Engineer: How does an antibody grip a surface of amides, charges and exposed backbone, with only a few hydrophobic side chains among them? That is the problem at this site on a bacterial DUF4440 domain-containing protein.

The target sequence: MNKEQIENLTQHWINTLGTQSPEQVVNLYTDDAILIPTVSNEIRESKEAKLNYFETFLQKKPKANIIESTVTLNADGATHTGKYVFNLETDQGEKSVTCRFTFQFKQIENGEWKITHHHSSLNPEN

The starting antibody Fv: VH: QVQLQQPGTELVKPGASVKLSCKASGYTSTSYVMHWVKQRPGQGLEWIGHIFSTNDNANYNEKFKRMATLTVDKSSSTAYMQLSSLTSEDSAVYYCARGNYKRRGAATYWGQGTSVTVSS VL: EIQMTQTTSSLSASLGDRVTISCRASQDVDNELNWYQQKPDGTVKLLIYYTNKLESGVPSRFSGSGSGTDYSLTISNLEQEDIATYFCQQLLHLLGTFGGGTKLEIK

Predicted structure:
């Protein structure tokens, strides 16, 4: 797996938000993957908790685009760190926010690459 | 290396619409952002909006949101901007300009511009 | 909407001079500030992105600096080919705004 292929995994996650299907998004994660989401105080450590998060988050009809990208290839997989800009629908209209992200990917036994850790946070100084 | 090709001129009547094209040639990534920029004679550059090829996500300067619509046809490597309800104040050169995340969205490649004239 | 101000609309300098062009934003743009050059024939090219990152193929006599609301483009050792109009552009959250431009002329 090279840097571009890892970036494509994150782009696939972004594109999957457009399906408006919490199940399709959560299927990109391992069941025990850790999600630390931007817009919830609860760390999501189960498939059920991740589904609950995306059921709410997708109501904002999120779209995103990567603005900063660094990939580190590890013995166990890969870490993709960077920034994405979200466009969200809110009760005040559309909002654009820049968030920092970390994705950790590992290849599972059937050869698929899955998210094992995902942290997303607002830029603190904006 | 990417080249962006735009028609040289368009003549339109007040109240009409126009659809401007921007065709990419050369070896190109399928992942890009296309910006559109207005310049009236003797004036500066004015950002209209952008569209991302990966997910068709388009965002607009509020000034242009009600008249401009941005689209991308990946199969023809062509981006489009439709401008509606044109007035004489819309007579300008319109540039397409392409960037990617490696430049944080900044426009690395520019078309030569299309000169739009709205005449009564 | 973020306003971008280039107070100097026109600037004259001699060959070999060091020239600084200023740009002010109405709010902090988190270093998402680009500089473009427009030649008299209308051709536009990117010079600097993200405040101080030099685009590939741009001569090293161009440099950018600044933070927050105040940014500058500096041209050292001015050359004849530098006759152009220079625009700053903020791109915070990928939503762009250009400054009004600074036209550079050689005495």
């Amino acid at each position: 797996m090279n840097k571009e292929q890892i970036e494509n995994l994150t782009q696939h996650w972004i594109n999957t938000l457009g399906t408006q299907s919490p199940e399709q998004v959560v299927n990109l994660y391992t069941d025990d993957a850790i999600l630390i989401p931007t817009v919830s105080n609860e760390i999501r450590e189960s498939k059920e908790a991740k589904l609950n998060y995306f059921e709410t988050f997708l109501q904002k009809k999120p779209k995103a685009n990567i603005i900063e990208s660094t990939v580190t290839l590890n013995a166990d997989g890969a870490t993709h760190t960077g920034k994405y800009v979200f466009n969200l629908e809110t009760d005040q209209g559309e909002k654009s926010v820049t968030c920092r992200f970390t994705f950790q990917f590992k290849q599972i036994e059937n050869g698929e690459w899955k998210i094992t850790h995902h942290h997303s946070s607002l830029n603190p100084e904006n | 290396q990417v080249q962006l090709q735009q028609p040289g001129t368009e003549l339109v009547k007040p109240g009409a619409s126009v659809k401007l094209s921007c065709k990419a040639s050369g070896y190109t990534s399928t992942s890009y952002v296309m910006h559109w920029v207005k310049q009236r004679p003797g004036q500066g550059l004015e950002w209209i909006g952008h569209i991302f090829s990966t997910n068709d996500n388009a965002n607009y300067n509020e000034k242009f949101k009600r008249m401009a619509t941005l689209t991308v046809d990946k199969s023809s490597s062509t981006a489009y901007m439709q401008l509606s309800s044109l007035t004489s104040e819309d007579s300008a050169v319109y540039y397409c300009a392409r960037g990617n995340y490696k430049r944080r969205g900044a426009a690395t490649y520019w078309g030569q511009g299309t000169s739009v004239t709205v005449s009564s | 909407e973020i306003q971008m101000t280039q107070t100097t609309s026109s600037l004259s300098a001699s060959l070999g001079d060091r020239v600084t062009i200023s740009c002010r934003a109405s709010q902090d743009v988190d270093n998402e500030l680009n500089w473009y050059q427009q030649k008299p024939d209308g051709t536009v090219k990117l010079l600097i992105y993200y405040t101080n990152k030099l685009e590939s193929g741009v001569p090293s006599r161009f440099s950018g600096s600044g933070s927050g609301t105040d940014y500058s483009l500096t041209i050292s050792n001015l050359e004849q080919e530098d006759i152009a109009t220079y625009f700053c552009q903020q791109l915070l959250h990928l939503l762009g705004t250009f400054g009004g431009g600074t036209k550079l002329e050689i005495k």

Analyst: Polar groups give up water on binding, so they need well-placed partners. The site spans a helix, several strands and the target's tail. All structures and binding effects here are computed, not measured. Numbering is sequential along each chain, and antibody residues are marked heavy or light.

Engineer: The first mutant has light D28->R and light D30->A, in CDR-L1. What happens?

Analyst: Predicted affinity increases, and this becomes the current lead. Neither aspartate engaged the target much. Now light R28 hydrogen-bonds to the backbone of target N126, and both new residues rest against it. Removing acids near the acidic tail may help, but neither replacement can be credited alone.

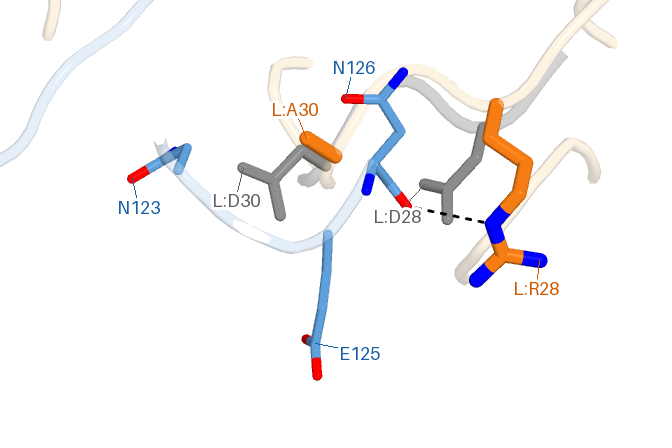
Light D28->R and D30->A near target N123, E125 and N126, with old side chains gray, new ones orange and target residues blue. The close-ups each come from a single predicted structure, whose polar contacts are dashed; only those that persist from model to model count as bonds in the text.

Engineer: And heavy G105->N, in CDR-H3?

Analyst: The modelled interaction gets stronger, so the lead takes this replacement. Glycine made no lasting contact, whereas asparagine hydrogen-bonds to the backbone of target I66, plausibly satisfying an exposed strand edge. The backbone of heavy T54 also gains a bond to target N15.

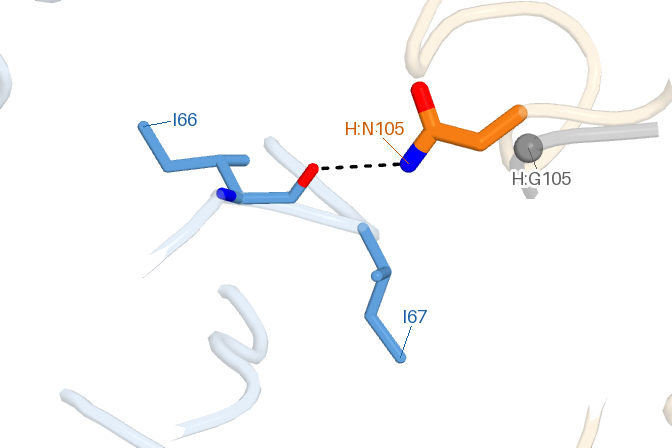
Heavy G105->N beside target I66 and I67.

Engineer: What about heavy F52->D, in CDR-H2?

Analyst: It is a far poorer predicted binder. The ring lay against target N65. Aspartate hydrogen-bonds to that residue, but heavy N55 loses its own bond to it, and heavy T54 loses target N15. The ring may support a network that the acid disturbs.

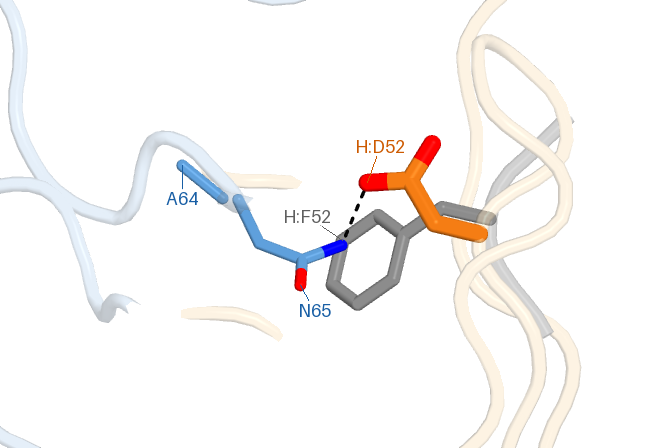
Heavy F52->D beside target A64 and N65.

Engineer: How does light L95->K fare, in CDR-L3?

Analyst: It is expected to help and joins the lead. Leucine only grazed target S96, and lysine grazes target E94 and S96. Attraction to the glutamate is possible, but such faint contacts do not explain the gain.

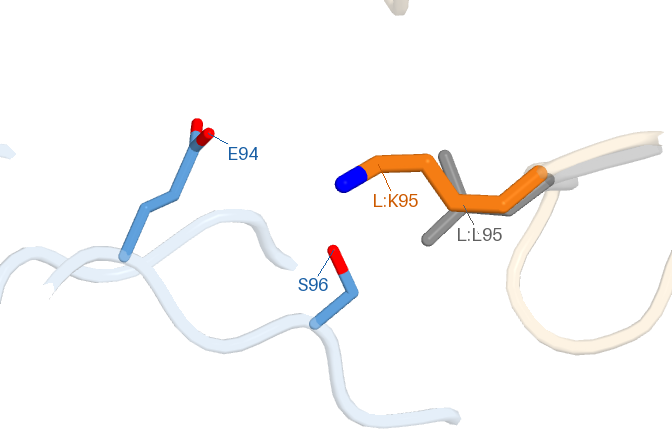
Light L95->K near target E94 and S96.

Engineer: Take heavy N57->S in CDR-H2 with heavy R104->Y in CDR-H3.

Analyst: Predicted affinity decreases sharply, and no reliable binding arrangement emerges. In the lead, heavy N57 touches target K63 and hydrogen-bonds to target N65, while heavy R104 forms a salt bridge with target E68, despite target K83 nearby. Tyrosine cannot supply that charge, though either replacement could be responsible.

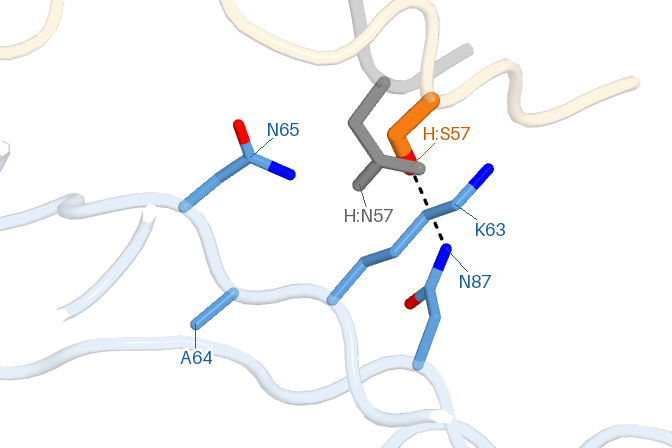
Heavy N57->S with target K63, A64, N65 and N87.

Engineer: What do heavy T54->N and heavy N55->G do in CDR-H2?

Analyst: Together they are expected to hurt badly, leaving the antibody's placement uncertain. Threonine sat against target Q11, its backbone bonded to target N15. Heavy N55 hydrogen-bonded to target N65 and the backbone of target A64. Glycine has no amide side chain to do that, a plausible but unisolated cause.

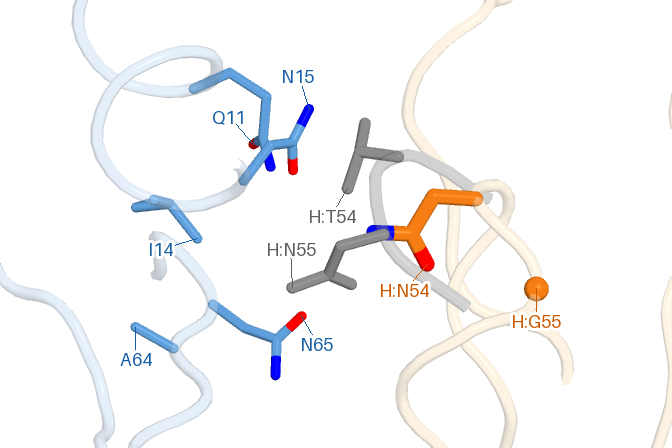
Heavy T54->N and N55->G near target Q11, N15, A64 and N65.

Engineer: And light H93->Y, in CDR-L3?

Analyst: The modelled interaction gets much weaker. Histidine lay against target S96 and T98, hydrogen-bonding to the latter. Tyrosine touches target S96 and V97 but loses T98, even as heavy T54 gains a bond to target Q11. The longer ring probably puts its polar group in the wrong place.

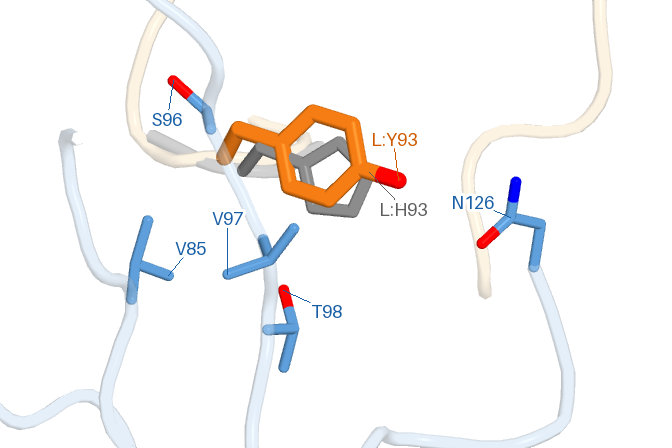
Light H93->Y beside target S96, V97 and T98.

Engineer: What follows from light V29->Y, in CDR-L1?

Analyst: A large decrease in predicted affinity, with no dependable model of the complex. Valine only brushed target N126, so lost contacts explain little. This position usually points inward to support the loop, which a bulky ring might distort.

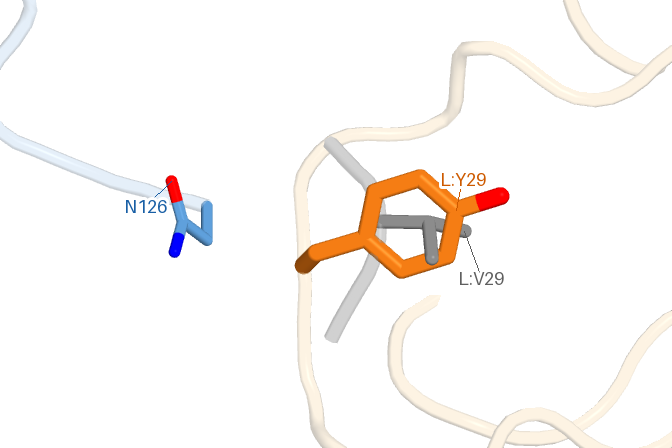
Light V29->Y, laid onto the earlier design's pose, near target N126.

Engineer: Suppose heavy N57->S is paired with light R28->D.

Analyst: That mutant is a much poorer predicted binder. Serine keeps the contacts with target K63 and N65 and adds a hydrogen bond to target N87. The restored aspartate, however, loses the backbone bond to target N126 and hardly reaches it. That points toward the light replacement, without clearing the serine.

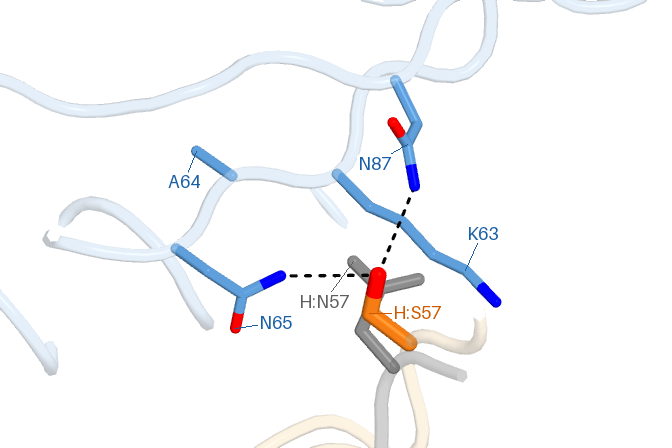
Heavy N57->S among target K63, A64, N65 and N87.

Engineer: How about heavy Y101->H, in CDR-H3?

Analyst: Predicted affinity is essentially unchanged, so the lead keeps tyrosine. Histidine preserves the hydrogen bond to target E7 and the contacts with target I66 and I67, giving up S69. Heavy T54 gains a bond to target Q11. Either polar ring seems adequate here.

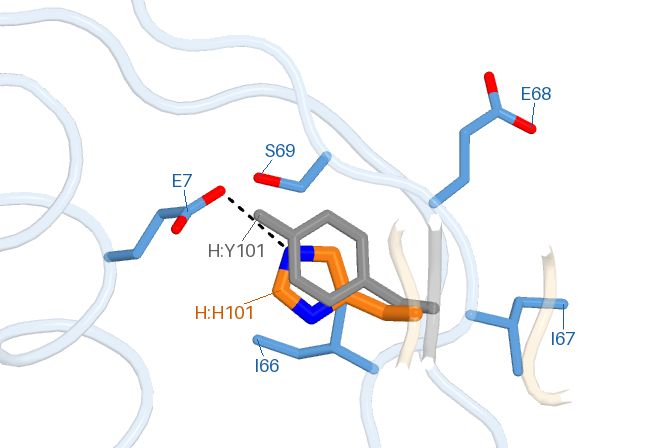
Heavy Y101->H with target E7, I66, I67 and S69.

Engineer: And heavy N57->G with light L94->G, in CDR-H2 and CDR-L3?

Analyst: The modelled interaction gets far weaker, and the binding geometry cannot be trusted. The pair removes the asparagine that met target K63 and N65 and the leucine that covered hydrophobic target I67 and V85. Glycines may also loosen both loops. Their separate costs are unknown.

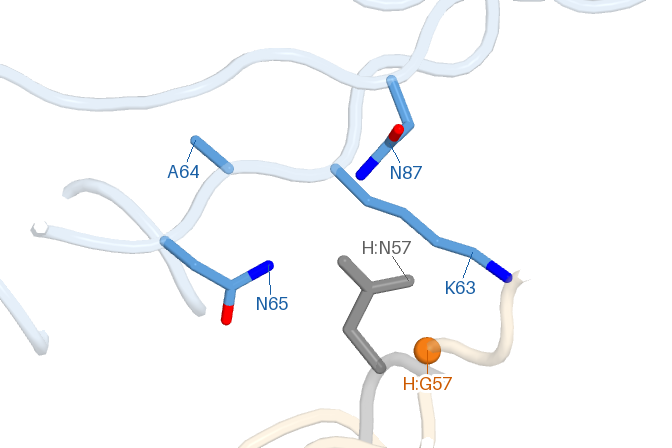
Heavy N57->G near target K63, A64, N65 and N87.

Engineer: What does heavy Y101->D do?

Analyst: It is expected to hurt. Aspartate loses the ring's packing and its bond to target E7, only skimming target K3, E7 and S69. The antibody shifts, gaining contacts with target E4, I67 and S69 while CDR-H2 loses others with target K63, A64 and N87. A short acid likely suits neither the isoleucines nor the glutamate.

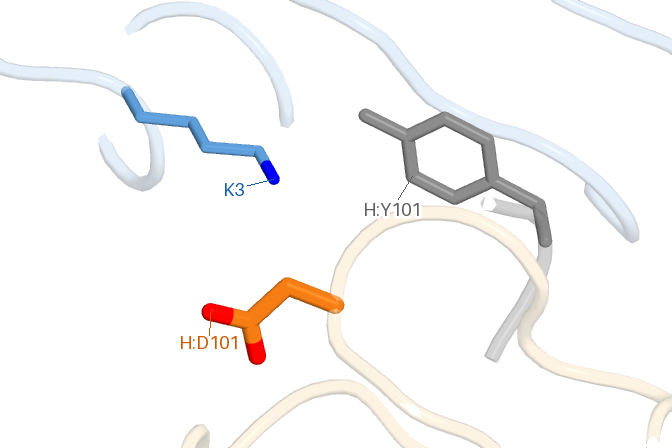
Heavy Y101->D near target K3, with the old binder laid onto the new pose.

Engineer: And heavy N55->E?

Analyst: Predicted affinity decreases steeply, and the model cannot settle the complex. Asparagine bonded to target N65 and the A64 backbone. Glutamate is longer and cannot donate hydrogen bonds, so it probably cannot reproduce that arrangement.

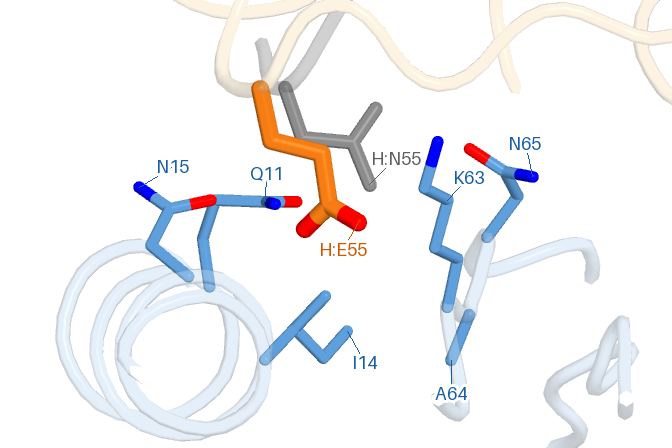
Heavy N55->E near target K63, A64 and N65.

Engineer: What comes of heavy N105->D?

Analyst: A far poorer predicted binder, with no trustworthy placement. Aspartate has nearly the shape of asparagine but lacks its donor. If the bond to the target I66 backbone uses a carbonyl, the acid would face an oxygen it cannot pair with.

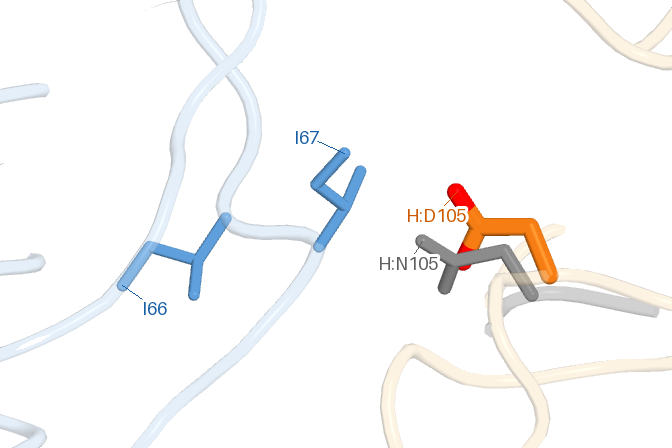
Heavy N105->D beside target I66 and I67.

Engineer: How does heavy T54->R compare?

Analyst: The modelled interaction gets weaker. Arginine still touches target Q11 and reaches target N8 with a hydrogen bond, but the backbone bond to target N15 disappears. The long side chain may keep the loop from sitting close to the helix.

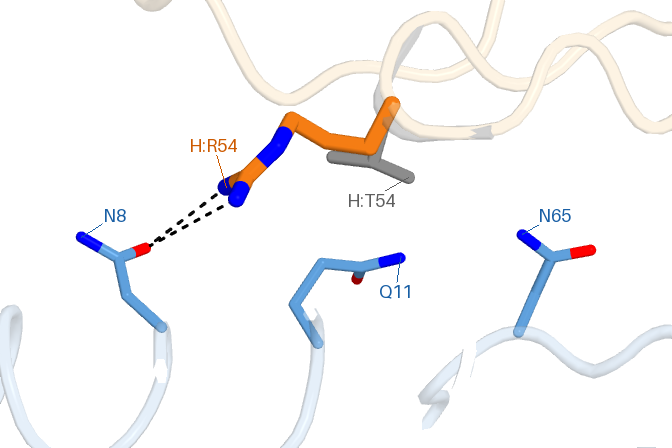
Heavy T54->R with target N8, Q11 and N65.

Engineer: Consider heavy D56->G in CDR-H2 with light H93->G.

Analyst: The pair is expected to hurt greatly, and how it would dock is unclear. Heavy D56 had no persistent target contact, though it may shape its loop. Light H93 loses the ring that met target S96 and T98. That fits the tyrosine result, but both replacements may contribute.

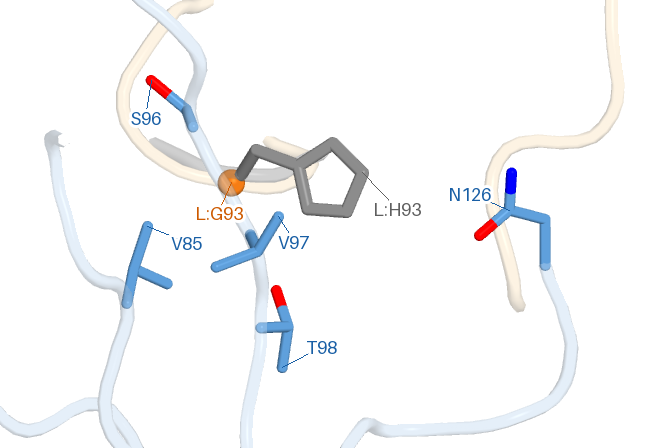
Light H93->G, laid onto the earlier design's pose, near target S96, V97 and T98.

Engineer: And heavy T54->S?

Analyst: Predicted affinity holds about level, and threonine stays. Serine keeps the contact with target Q11 and the backbone bond to target N15, and adds a hydrogen bond to Q11. Small size appears to matter more than threonine's methyl group.

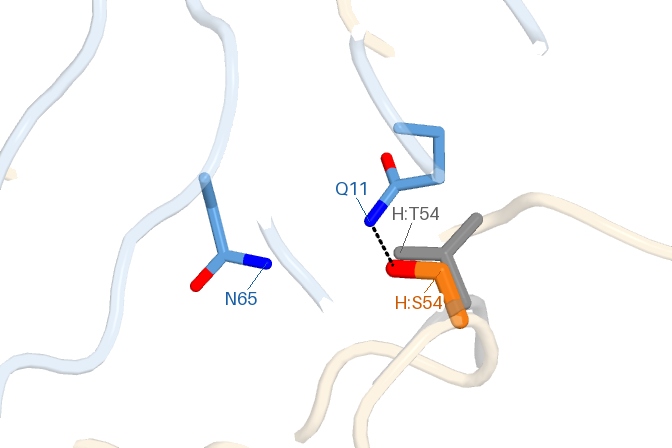
Heavy T54->S near target Q11 and N65.

Engineer: Which design is best overall?

Analyst: The one carrying light D28->R, D30->A and L95->K with heavy G105->N. It is a far better predicted binder than the start, with a confidently modelled interface.

Its sequence: VH: QVQLQQPGTELVKPGASVKLSCKASGYTSTSYVMHWVKQRPGQGLEWIGHIFSTNDNANYNEKFKRMATLTVDKSSSTAYMQLSSLTSEDSAVYYCARGNYKRRNAATYWGQGTSVTVSS VL: EIQMTQTTSSLSASLGDRVTISCRASQRVANELNWYQQKPDGTVKLLIYYTNKLESGVPSRFSGSGSGTDYSLTISNLEQEDIATYFCQQLLHLKGTFGGGTKLEIK

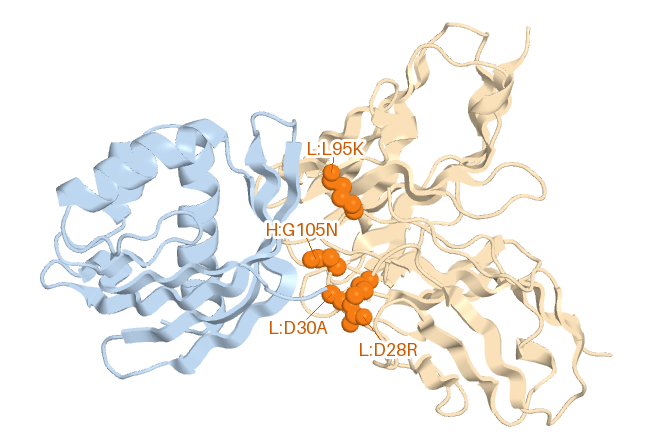
The final complex, target pale blue and binder pale orange, with side chains that differ from the start as orange spheres.

Engineer: So what does this target want from a binder?

Analyst: The predictions favor neutral amides at heavy 55 and 105, bonding to the backbone of target A64 and I66, and phenylalanine at heavy 52 against target N65. Heavy 54 suits threonine or serine beside the helix, and heavy 101 suits tyrosine or histidine near target E7. On the light chain, they favor histidine at 93 for target T98, lysine at 95, and arginine at 28 with alanine at 30 by the tail.

Heavy N57, heavy R104 and light L94 look worth keeping, though they change only in pairs. Heavy N59 and K65 also bond to target N87 and E94, but are untested. The predictions disfavor acids at heavy 52, 55, 101 and 105, bulky replacements at heavy 54 and light 29 or 93, and trading contacting side chains for glycine.